# Designing a minibinder against mimivirus protein R132

The target was the uncharacterized protein R132 of Acanthamoeba polyphaga mimivirus.

Target sequence: MDDESRLVAYQKAKYIKENMFGRTFHLHFHILENLANTFEKDDLTYVEIGTFEGGSLSLMMQNKKIKNLIGIDPLCIAGQEENLKKNTVKFNIHGSNVQHIKRYSYDEAIFPILDTLPNGIDILFIDGDHQYQPVINDFNLYYKYVNKGGYIVFDDYQDYRWSPQVMPAVNKIVADIQAGKYSPYKFEVIGCYPNNTGEVVSNIPVHGDMNNEFILKVVDK

Starting binder sequence: MDREEMIEDIKKYAEIIKSLSKKFEQNEEVEENIKFVLGNVDKLEEMSDEELEDLYAKAYSLFKRLKYGGPEGLKPR

Predicted complex (target, then binder):
């Protein structure tokens, strides 16, 4: 993906932040728009663990290739669910199917719902609990639902100061993939894209809007 | 993130942390972090940028843990 297309995605994410009810915290999720645009088909399914008030979910609703969206969040903060629903009405401009599952990501009641998806998952965004084990758990519970050619994206990978356990957790998943733990599933490590300012600071955590997402692609299953 | 935005976020996280910490029992480490964050909320304007970023990191981590983890979030799966 080139810098100009990333800047376009960033501006779309910024528009969501400036016009949504409630708030979103960071705009690194703009890369999800770029990933959706890599698909030739136009009936994509997007699943997000950790929707909060719907910042990234609202961005993805506006992508015309995405016909099905599922947000998974306990919705346990006062005002959160109301704002998420208002944002869904406001930003679902293409009339996509949007489902809000009010549960913890490890709740077994979710998986029969995922089993009914007609075409699996094309983009899975793991943005829930950023502690070591919960990151691994979300991958372990959800990876099998992701289609060949689909993406799995982890939030805050290079956020050493604010989410220091995400990188070790994702690195463990990658090591386990290489060790054959998830056979017959195979993944391509796309990695973490640099921010659109062109600055990459390898010795200091980059906490900005442009790069903190780690991307895996399902290449066989 | 600028200083004023960080202070505003820490205040919001602290309110959420206070509310969510009452919903289920926390382990000792989480309780100590809650106490640290809530105990420093009235000192934000006097903190250095480095102190604010450290407090933000703790508050953000607690917010995500309490919001998404629930009573069984740390069990291996």
């Amino acid at each position: 993906m080139d810098d100009e297309s990333r800047l376009v995605a960033y501006q779309k994410a910024k528009y969501i932040k400036e016009n949504m009810f409630g708030r979103t915290f960071h705009l690194h999720f703009h890369i999800l728009e770029n990933l959706a645009n890599t698909f030739e088909k136009d009936d994509l399914t997007y699943v997000e663990i950790g929707t909060f008030e719907g910042g990234s979910l609202s961005l993805m609703m506006q992508n015309k290739k995405i016909k099905n969206l599922i947000g998974i969040d306990p919705l346990c903060i006062a005002g959160q669910e109301e704002n998420l629903k208002k944002n869904t009405v406001k930003f679902n401009i293409h009339g996509s199917n949007v489902q809000h599952i009010k549960r913890y990501s490890y709740d077994e009641a979710i998986f029969p719902i995922l089993d009914t998806l007609p075409n699996g998952i094309d983009i899975l965004f793991i943005d829930g609990d950023h502690q070591y084990q919960p990151v691994i758990n979300d991958f372990n519970l959800y990876y099998k639902y992701v289609n060949k050619g689909g993406y799995i994206v982890f939030d805050d990978y290079q956020d050493y100061r604010w989410s220091p356990q995400v990188m070790p957790a994702v690195n463990k998943i990658v090591a386990d993939i290489q060790a054959g733990k998830y056979s017959p599933y195979k993944f391509e490590v796309i990695g973490c894209y640099p921010n659109n300012t062109g600055e990459v600071v390898s010795n200091i955590p980059v906490h900005g809007d442009m790069n903190n997402e780690f991307i895996l692609k399902v290449v066989d299953k | 993130m600028d200083r004023e935005e960080m202070i505003e976020d820490i205040k919001k996280y602290a309110e959420i942390i206070k509310s969510l910490s009452k919903k289920f029992e926390q382990n000792e480490e989480v309780e100590e972090n809650i106490k640290f964050v809530l105990g420093n909320v009235d000192k934000l304007e006097e903190m250095s940028d480095e102190e604010l970023e450290d407090l933000y990191a703790k508050a953000y981590s607690l917010f995500k843990r309490l919001k998404y983890g629930g009573p069984e979030g740390l069990k291996p799966r």

Every structure and outcome described here was computed, and none was tested by experiment.

## The binder's helices and tail

The first mutant combined Y13F, F36K and P76E, and was favored by the calculation. In binder helix 1, Phe13 lay against target Phe25 as tyrosine had, suggesting that the hydroxyl was dispensable. Position 36 in helix 2 had no lasting target contact with either side chain, while Glu76 in the tail gave up proline's contact with target Gln133. Elsewhere, binder Ile16 reached target Phe52, and binder Lys12 exchanged a like-charge approach to target Arg23 for packing. These indirect shifts may explain the gain. All three mutations entered the baseline, the best design so far.

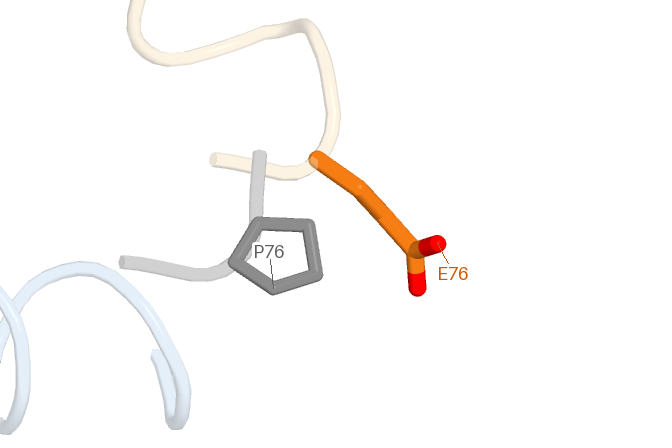
P76E is shown with the old binder laid onto the new pose and no target residue near enough to draw; in close-ups, old side chains are gray, new ones orange and target residues blue. Throughout, dashed lines are the polar contacts of just the one model drawn; some don't hold up in repeat predictions, and the text doesn't count them.

With F13M, I16L and Y56F, the modelled interaction got much weaker. Met13 still touched target Phe25, but Leu16 traded target Phe52 for Arg23. In helix 3, Phe56 added target His26 and His207 to its contact with Trp162. Binder Tyr60 left that tryptophan, and binder Asp9 lost its salt bridge to target Arg23. Even conservative changes could evidently rearrange their neighbors, and these were discarded.

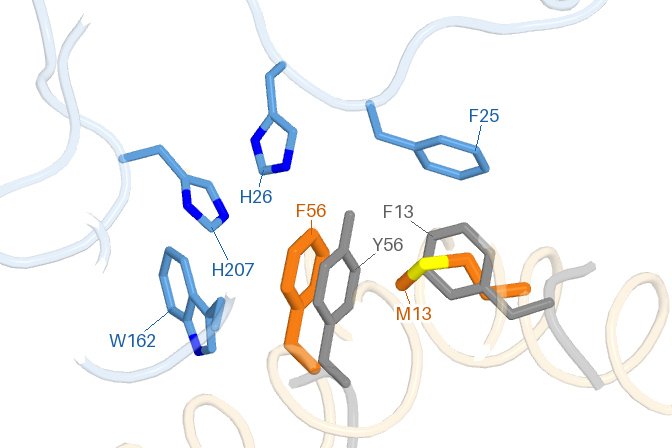
Y56F and F13M are shown with target Phe25, His26, Trp162 and His207.

A57R and G69R, both in helix 3, were strongly disfavored. Arg57 added a hydrogen bond to the backbone of target Arg161. Arg69 kept its backbone bond to target Tyr106 and gained a salt bridge to target Asp129, although binder Glu72 stopped resting on that tyrosine. The mostly attractive new contacts did not explain so large a setback.

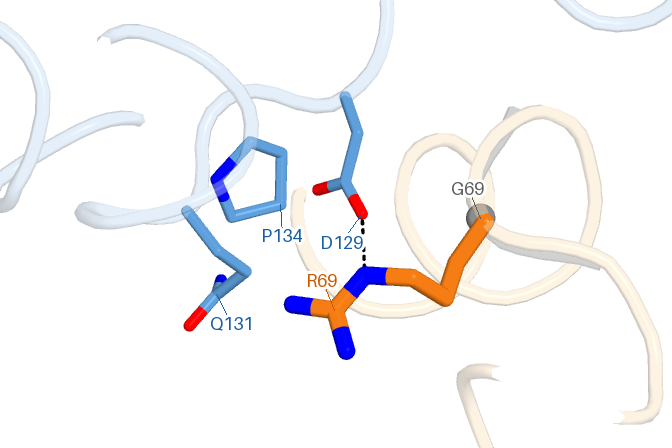
G69R is shown with target Asp129, Gln131 and Pro134.

N33D with E53D left the prediction essentially unchanged. Binder position 33 stayed out of the interface. The shorter Asp53 preserved the salt bridge to target Arg161 and added a hydrogen bond to target His207, so either acid appeared able to serve here. The baseline was retained.

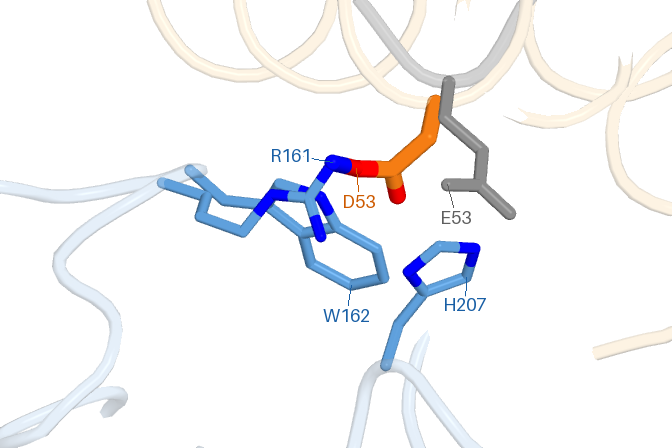
E53D is shown with target Arg161, Trp162 and His207.

The mutant carrying F13I, N40M and Y56F was less likely to bind, by the model. Ile13 replaced an aromatic ring with a branched side chain against target Phe25, and Met40 made no lasting target contact. Phe56 touched both Phe25 and Trp162 of the target. Binder Tyr60 also met Phe25, losing target Trp162 and its hydrogen bond to target Asp156, a possible source of the penalty.

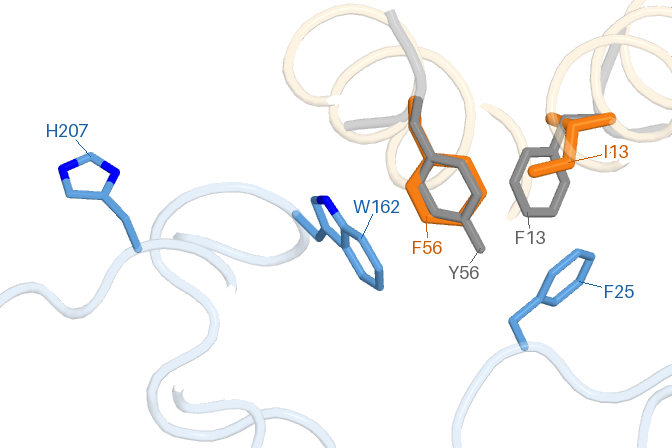
Y56F and F13I are shown with target Phe25, Trp162 and His207.

Pairing Y56F with G73A made no appreciable difference to the calculation, and neither was kept. Phe56 remained against target Trp162, while Ala73 in the tail lost glycine's glancing contacts with target Tyr106 and Asp129. Removing the hydroxyl of binder Tyr56 was therefore unlikely to account, by itself, for the earlier setbacks.

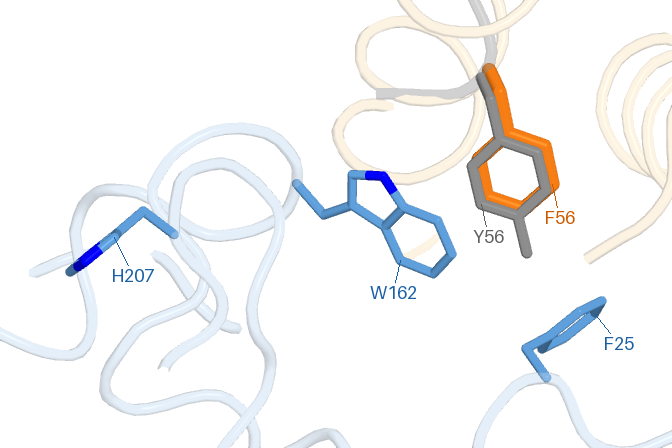
Y56F is shown with target Phe25, Trp162 and His207.

## Charged contacts and the patch around target Ile77

E50Q, E53Q and K67D together weakened the modelled interaction. Gln50 lost a marginal contact with target Arg161, and Gln53 held that arginine through a hydrogen bond in place of a salt bridge. Binder Lys67 had paired with target Asp73 and hydrogen-bonded to target Gln80; Asp67 instead set one negative charge beside another. Repulsion was a plausible cause, though inseparable from the changes around Arg161.

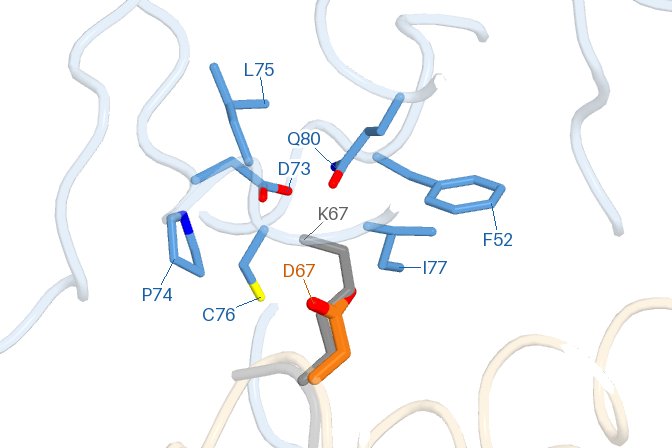
K67D is shown with target Phe52, Asp73, Ile77, Gln80 and their neighbors.

The calculation heavily disfavored D54Y with G70I. The binder could no longer be placed reliably, so its new contacts were unknown. Previously, binder Asp54 had formed a salt bridge with target Arg161, and Gly70, just beyond helix 3, had grazed target Tyr104 and Tyr106. Either the lost charge or a branched residue in a flexible turn could have been responsible.

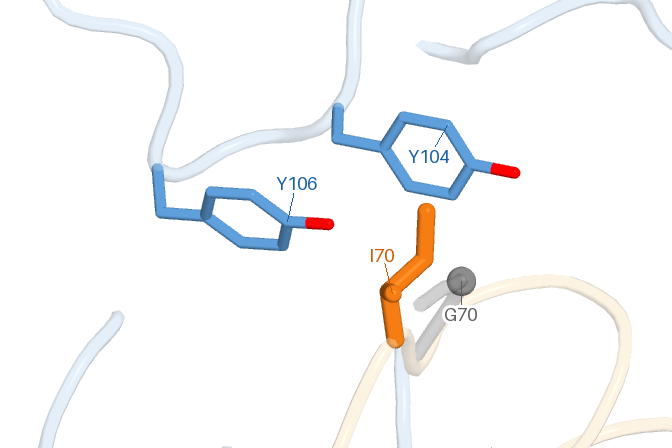
G70I is shown with target Tyr104 and Tyr106.

D9W, Y56H and K67N came out level with the baseline and were not adopted. Trp9 exchanged the salt bridge to target Arg23 for broad packing across Arg23, Thr24, Phe25 and Phe52, while binder Glu8 took over the charge pairing. His56 still lay against target Trp162. Neutral Asn67 kept only target Ile77, suggesting that lysine's salt bridge was expendable, unless the other mutations compensated.

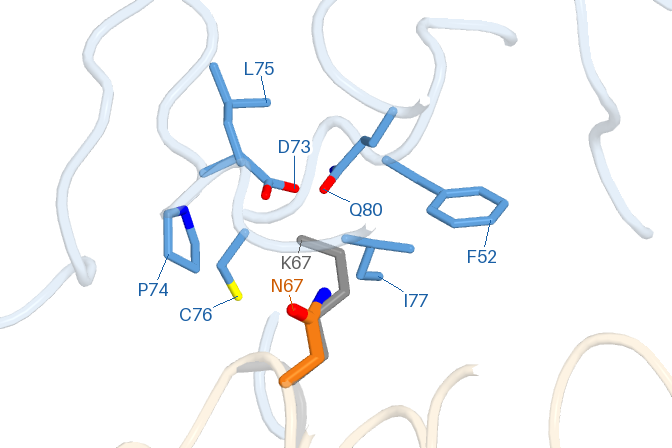
K67N is shown with target Phe52, Asp73, Ile77, Gln80 and their neighbors.

After M1T, I16Y and E72I, predicted binding was again about the same, and the baseline stood. Thr1 made no lasting target contact. The larger Tyr16 reached target Phe25 as well as Phe52 and Ile77, and Ile72 rested on target Tyr106 as glutamate had. Any benefit may have been offset by helix 3 losing contacts with target Arg161 and Trp162.

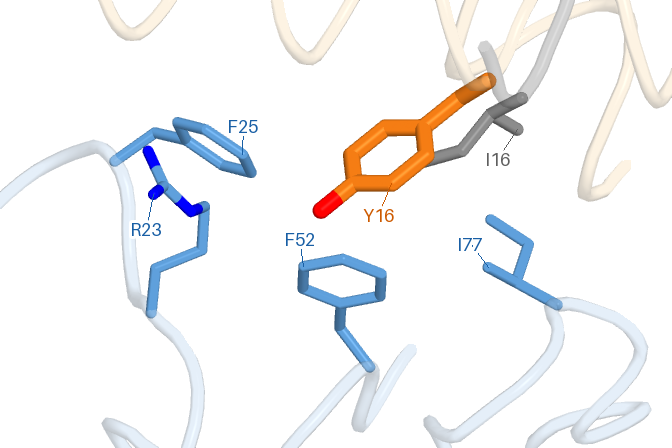
I16Y is shown with target Arg23, Phe25, Phe52 and Ile77.

## The end of helix 3 and the adjoining loop

K64S, Y68I and P71F made the binder far less likely to bind, by the model, and left its position uncertain. In the baseline, binder Lys64 had formed a salt bridge with target Asp127 and bonded to its backbone. Binder Tyr68 had nestled among target Gly50, Pro74, Gly128 and Asp129, hydrogen-bonding to Asp73 and the Phe52 backbone. Shorter side chains probably could not reach these partners. Binder Pro71 had only brushed the target, but its replacement might also have altered the loop.

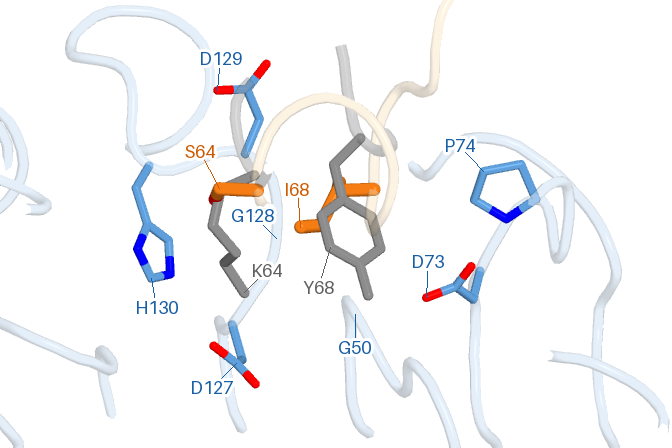
Y68I and K64S are shown with target Gly50, Asp73, Pro74 and Asp127 through His130.

G69F with R77N was strongly disfavored, and no dependable binding arrangement emerged. Binder Arg77 had made only a faint contact with target Gln133 in the baseline, whereas Gly69 had hydrogen-bonded through its backbone to target Tyr106. A bulky ring at that close approach seemed the likelier problem, although neither mutation was tested alone.

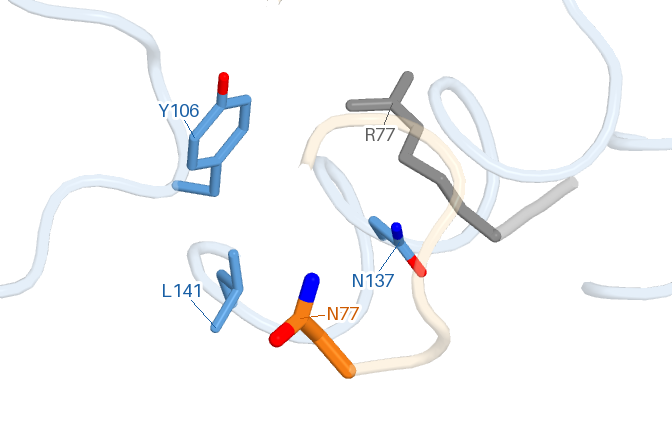
R77N is shown with target Tyr106, Asn137 and Leu141, with the old binder laid onto the new pose.

For I16E with G69M, the modelled interaction was much weaker. The model could not settle on a placement, leaving only the old contacts as a guide. Glu16 put a charge where isoleucine had met the nonpolar target residues Phe52 and Ile77, and Met69 added bulk near target Tyr106. Both were plausible liabilities.

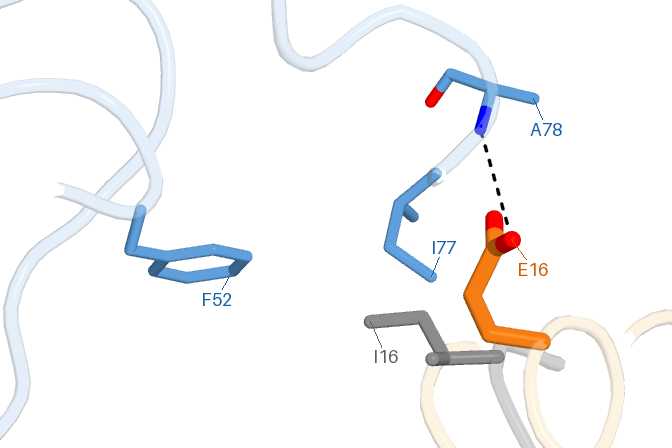
I16E is shown with target Phe52, Ile77 and Ala78.

Combining K64R and G69R sharply lowered the predicted likelihood of binding, again without a trustworthy complex. Arg64 preserved the positive charge, but its broad guanidinium group may have fitted poorly where lysine met target Asp127. Every mutant replacing binder Gly69 had fared very badly. Each carried another mutation, yet the pattern suggested a need for glycine's small size or backbone freedom.

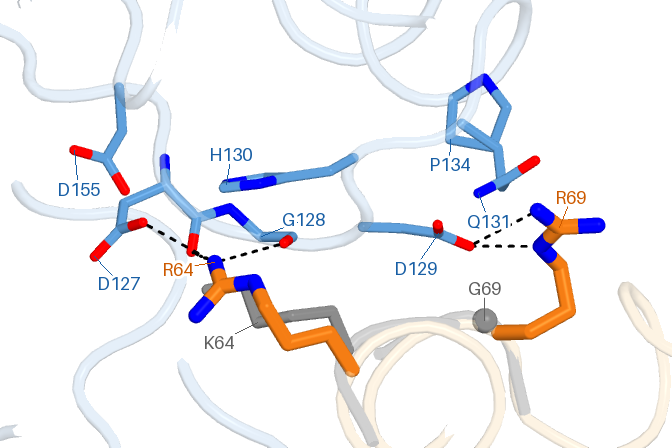
K64R and G69R are shown with target Asp127 through Gln131, Pro134 and Asp155.

F13M, N33D and E72R were neither favored nor disfavored, and were not carried forward. Met13 maintained contact with target Phe25, and Asp33 stayed clear of the target. Arg72 lay against target Tyr106 despite the charge reversal, suggesting that this packing depended little on charge.

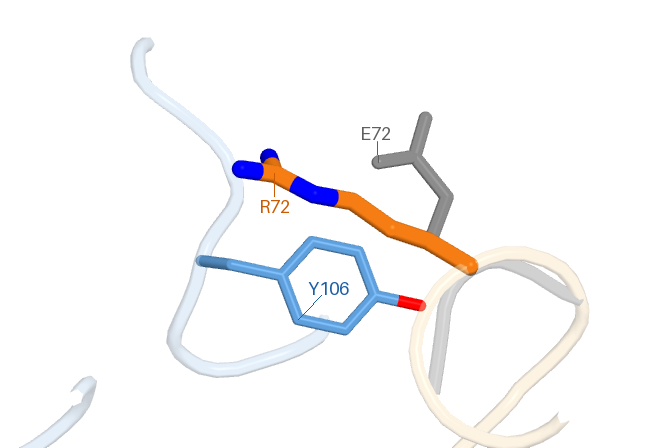
E72R is shown with target Tyr106.

## The target loops around Ile77 and Asp129

The modelled interaction got stronger with F13M, S21A and K67A, which together formed the new baseline. Met13 stayed on target Phe25, and binder position 21 had no lasting target contact before or after. Ala67 surrendered lysine's bonds to target Asp73 and Gln80 and only skimmed target Pro74, Ile77 and Tyr104. The contacts did not explain the gain. Alanine's preference for helices, or avoiding the cost of stripping water from lysine, might have contributed.

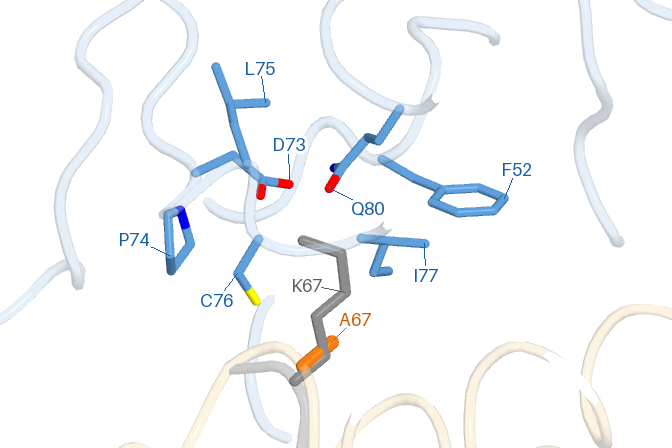
K67A is shown with target Phe52, Asp73, Pro74, Ile77, Gln80 and their neighbors.

M13F and S19Q were favored over that baseline, and both were kept. The restored Phe13 touched target Phe25, as methionine had. Binder Ser19 had lacked a steady partner, but the longer Gln19 lay along target Ile77 and Ala78 and hydrogen-bonded to the Ala78 backbone. This extension of the helix 1 interface was a plausible reason for the gain, though the returning ring may have shared in it.

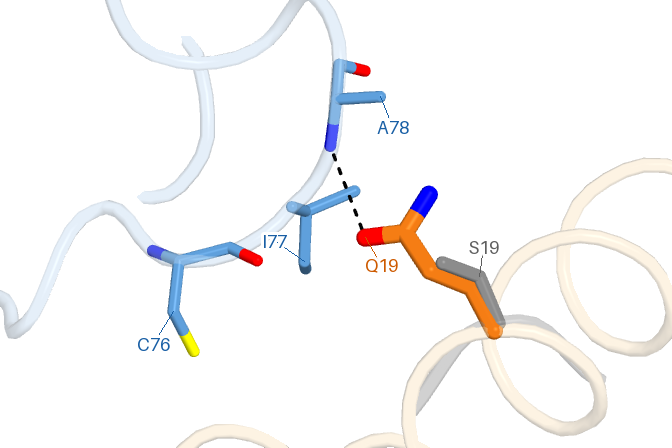
S19Q is shown with target Cys76, Ile77 and Ala78.

By the model, A67V with Y68S made binding less likely. Val67 rested on target Ile77, but Ser68 retained only target Gly128 and Asp129, losing tyrosine's hydrogen bonds and its packing against target Gly50, Asp73 and Pro74. Binder Gly69 also lost its bond to target Tyr106. Serine probably left too much of this site unfilled.

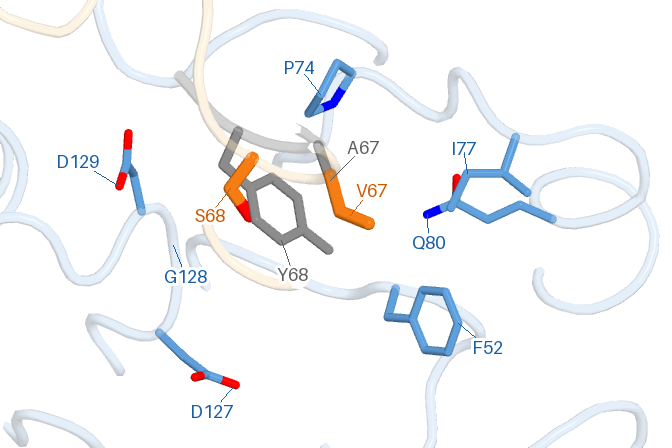
Y68S and A67V are shown with target Phe52, Pro74, Ile77, Gln80 and Asp127 through Asp129.

R65I with E72R was disfavored by the calculation. Ile65 still touched target Gln131 but could not reproduce arginine's hydrogen bond. Arg72 stayed against target Tyr106 while losing the backbone bond to it, and binder Pro71 left target Tyr104. The earlier tolerance of E72R pointed toward R65I, but only tentatively, because the baseline had since changed.

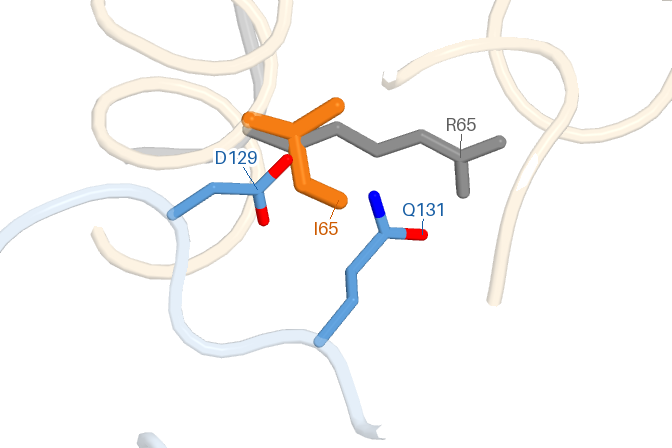
R65I is shown with target Asp129 and Gln131.

## The interface as a whole

The best design was the one reached through M13F and S19Q. It differed from the start by Y13F, S19Q, S21A, F36K, K67A and P76E, was strongly favored over it, and had a confidently predicted interface.

Final binder sequence: MDREEMIEDIKKFAEIIKQLAKKFEQNEEVEENIKKVLGNVDKLEEMSDEELEDLYAKAYSLFKRLAYGGPEGLKER

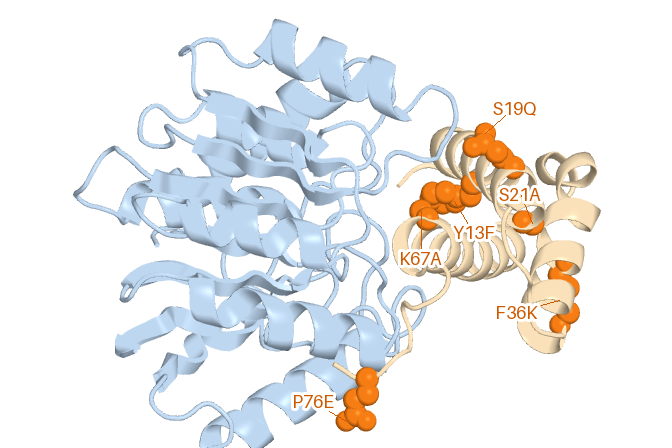
The final complex is shown with the target pale blue, the binder pale orange and side chains that differ from the start as orange spheres.

The predictions favored a binder anchored by the end of helix 3: Lys64 against target Asp127, Tyr68 bonded to target Asp73, and Gly69 beside target Tyr106. Alanine served at binder position 67, and Arg65 supplied a hydrogen bond to target Gln131. Earlier in that helix, the preferred designs had acids at 53 and 54 facing target Arg161, and rings at 56 and 60, with a small Ala57, around target Trp162.

On helix 1, they favored nonpolar side chains at 13 and 16 for target Phe25, Phe52 and Ile77, an acid near target Arg23, and Gln19 reaching target Ala78.

The changes to avoid, all inferred from combined mutations, were bulk at binder positions 69 and 70, replacement of Lys64 or Tyr68, negative charge at 16 or 67, and loss of the acids facing target Arg161. Added contacts alone were a poor guide to what the predictions favored.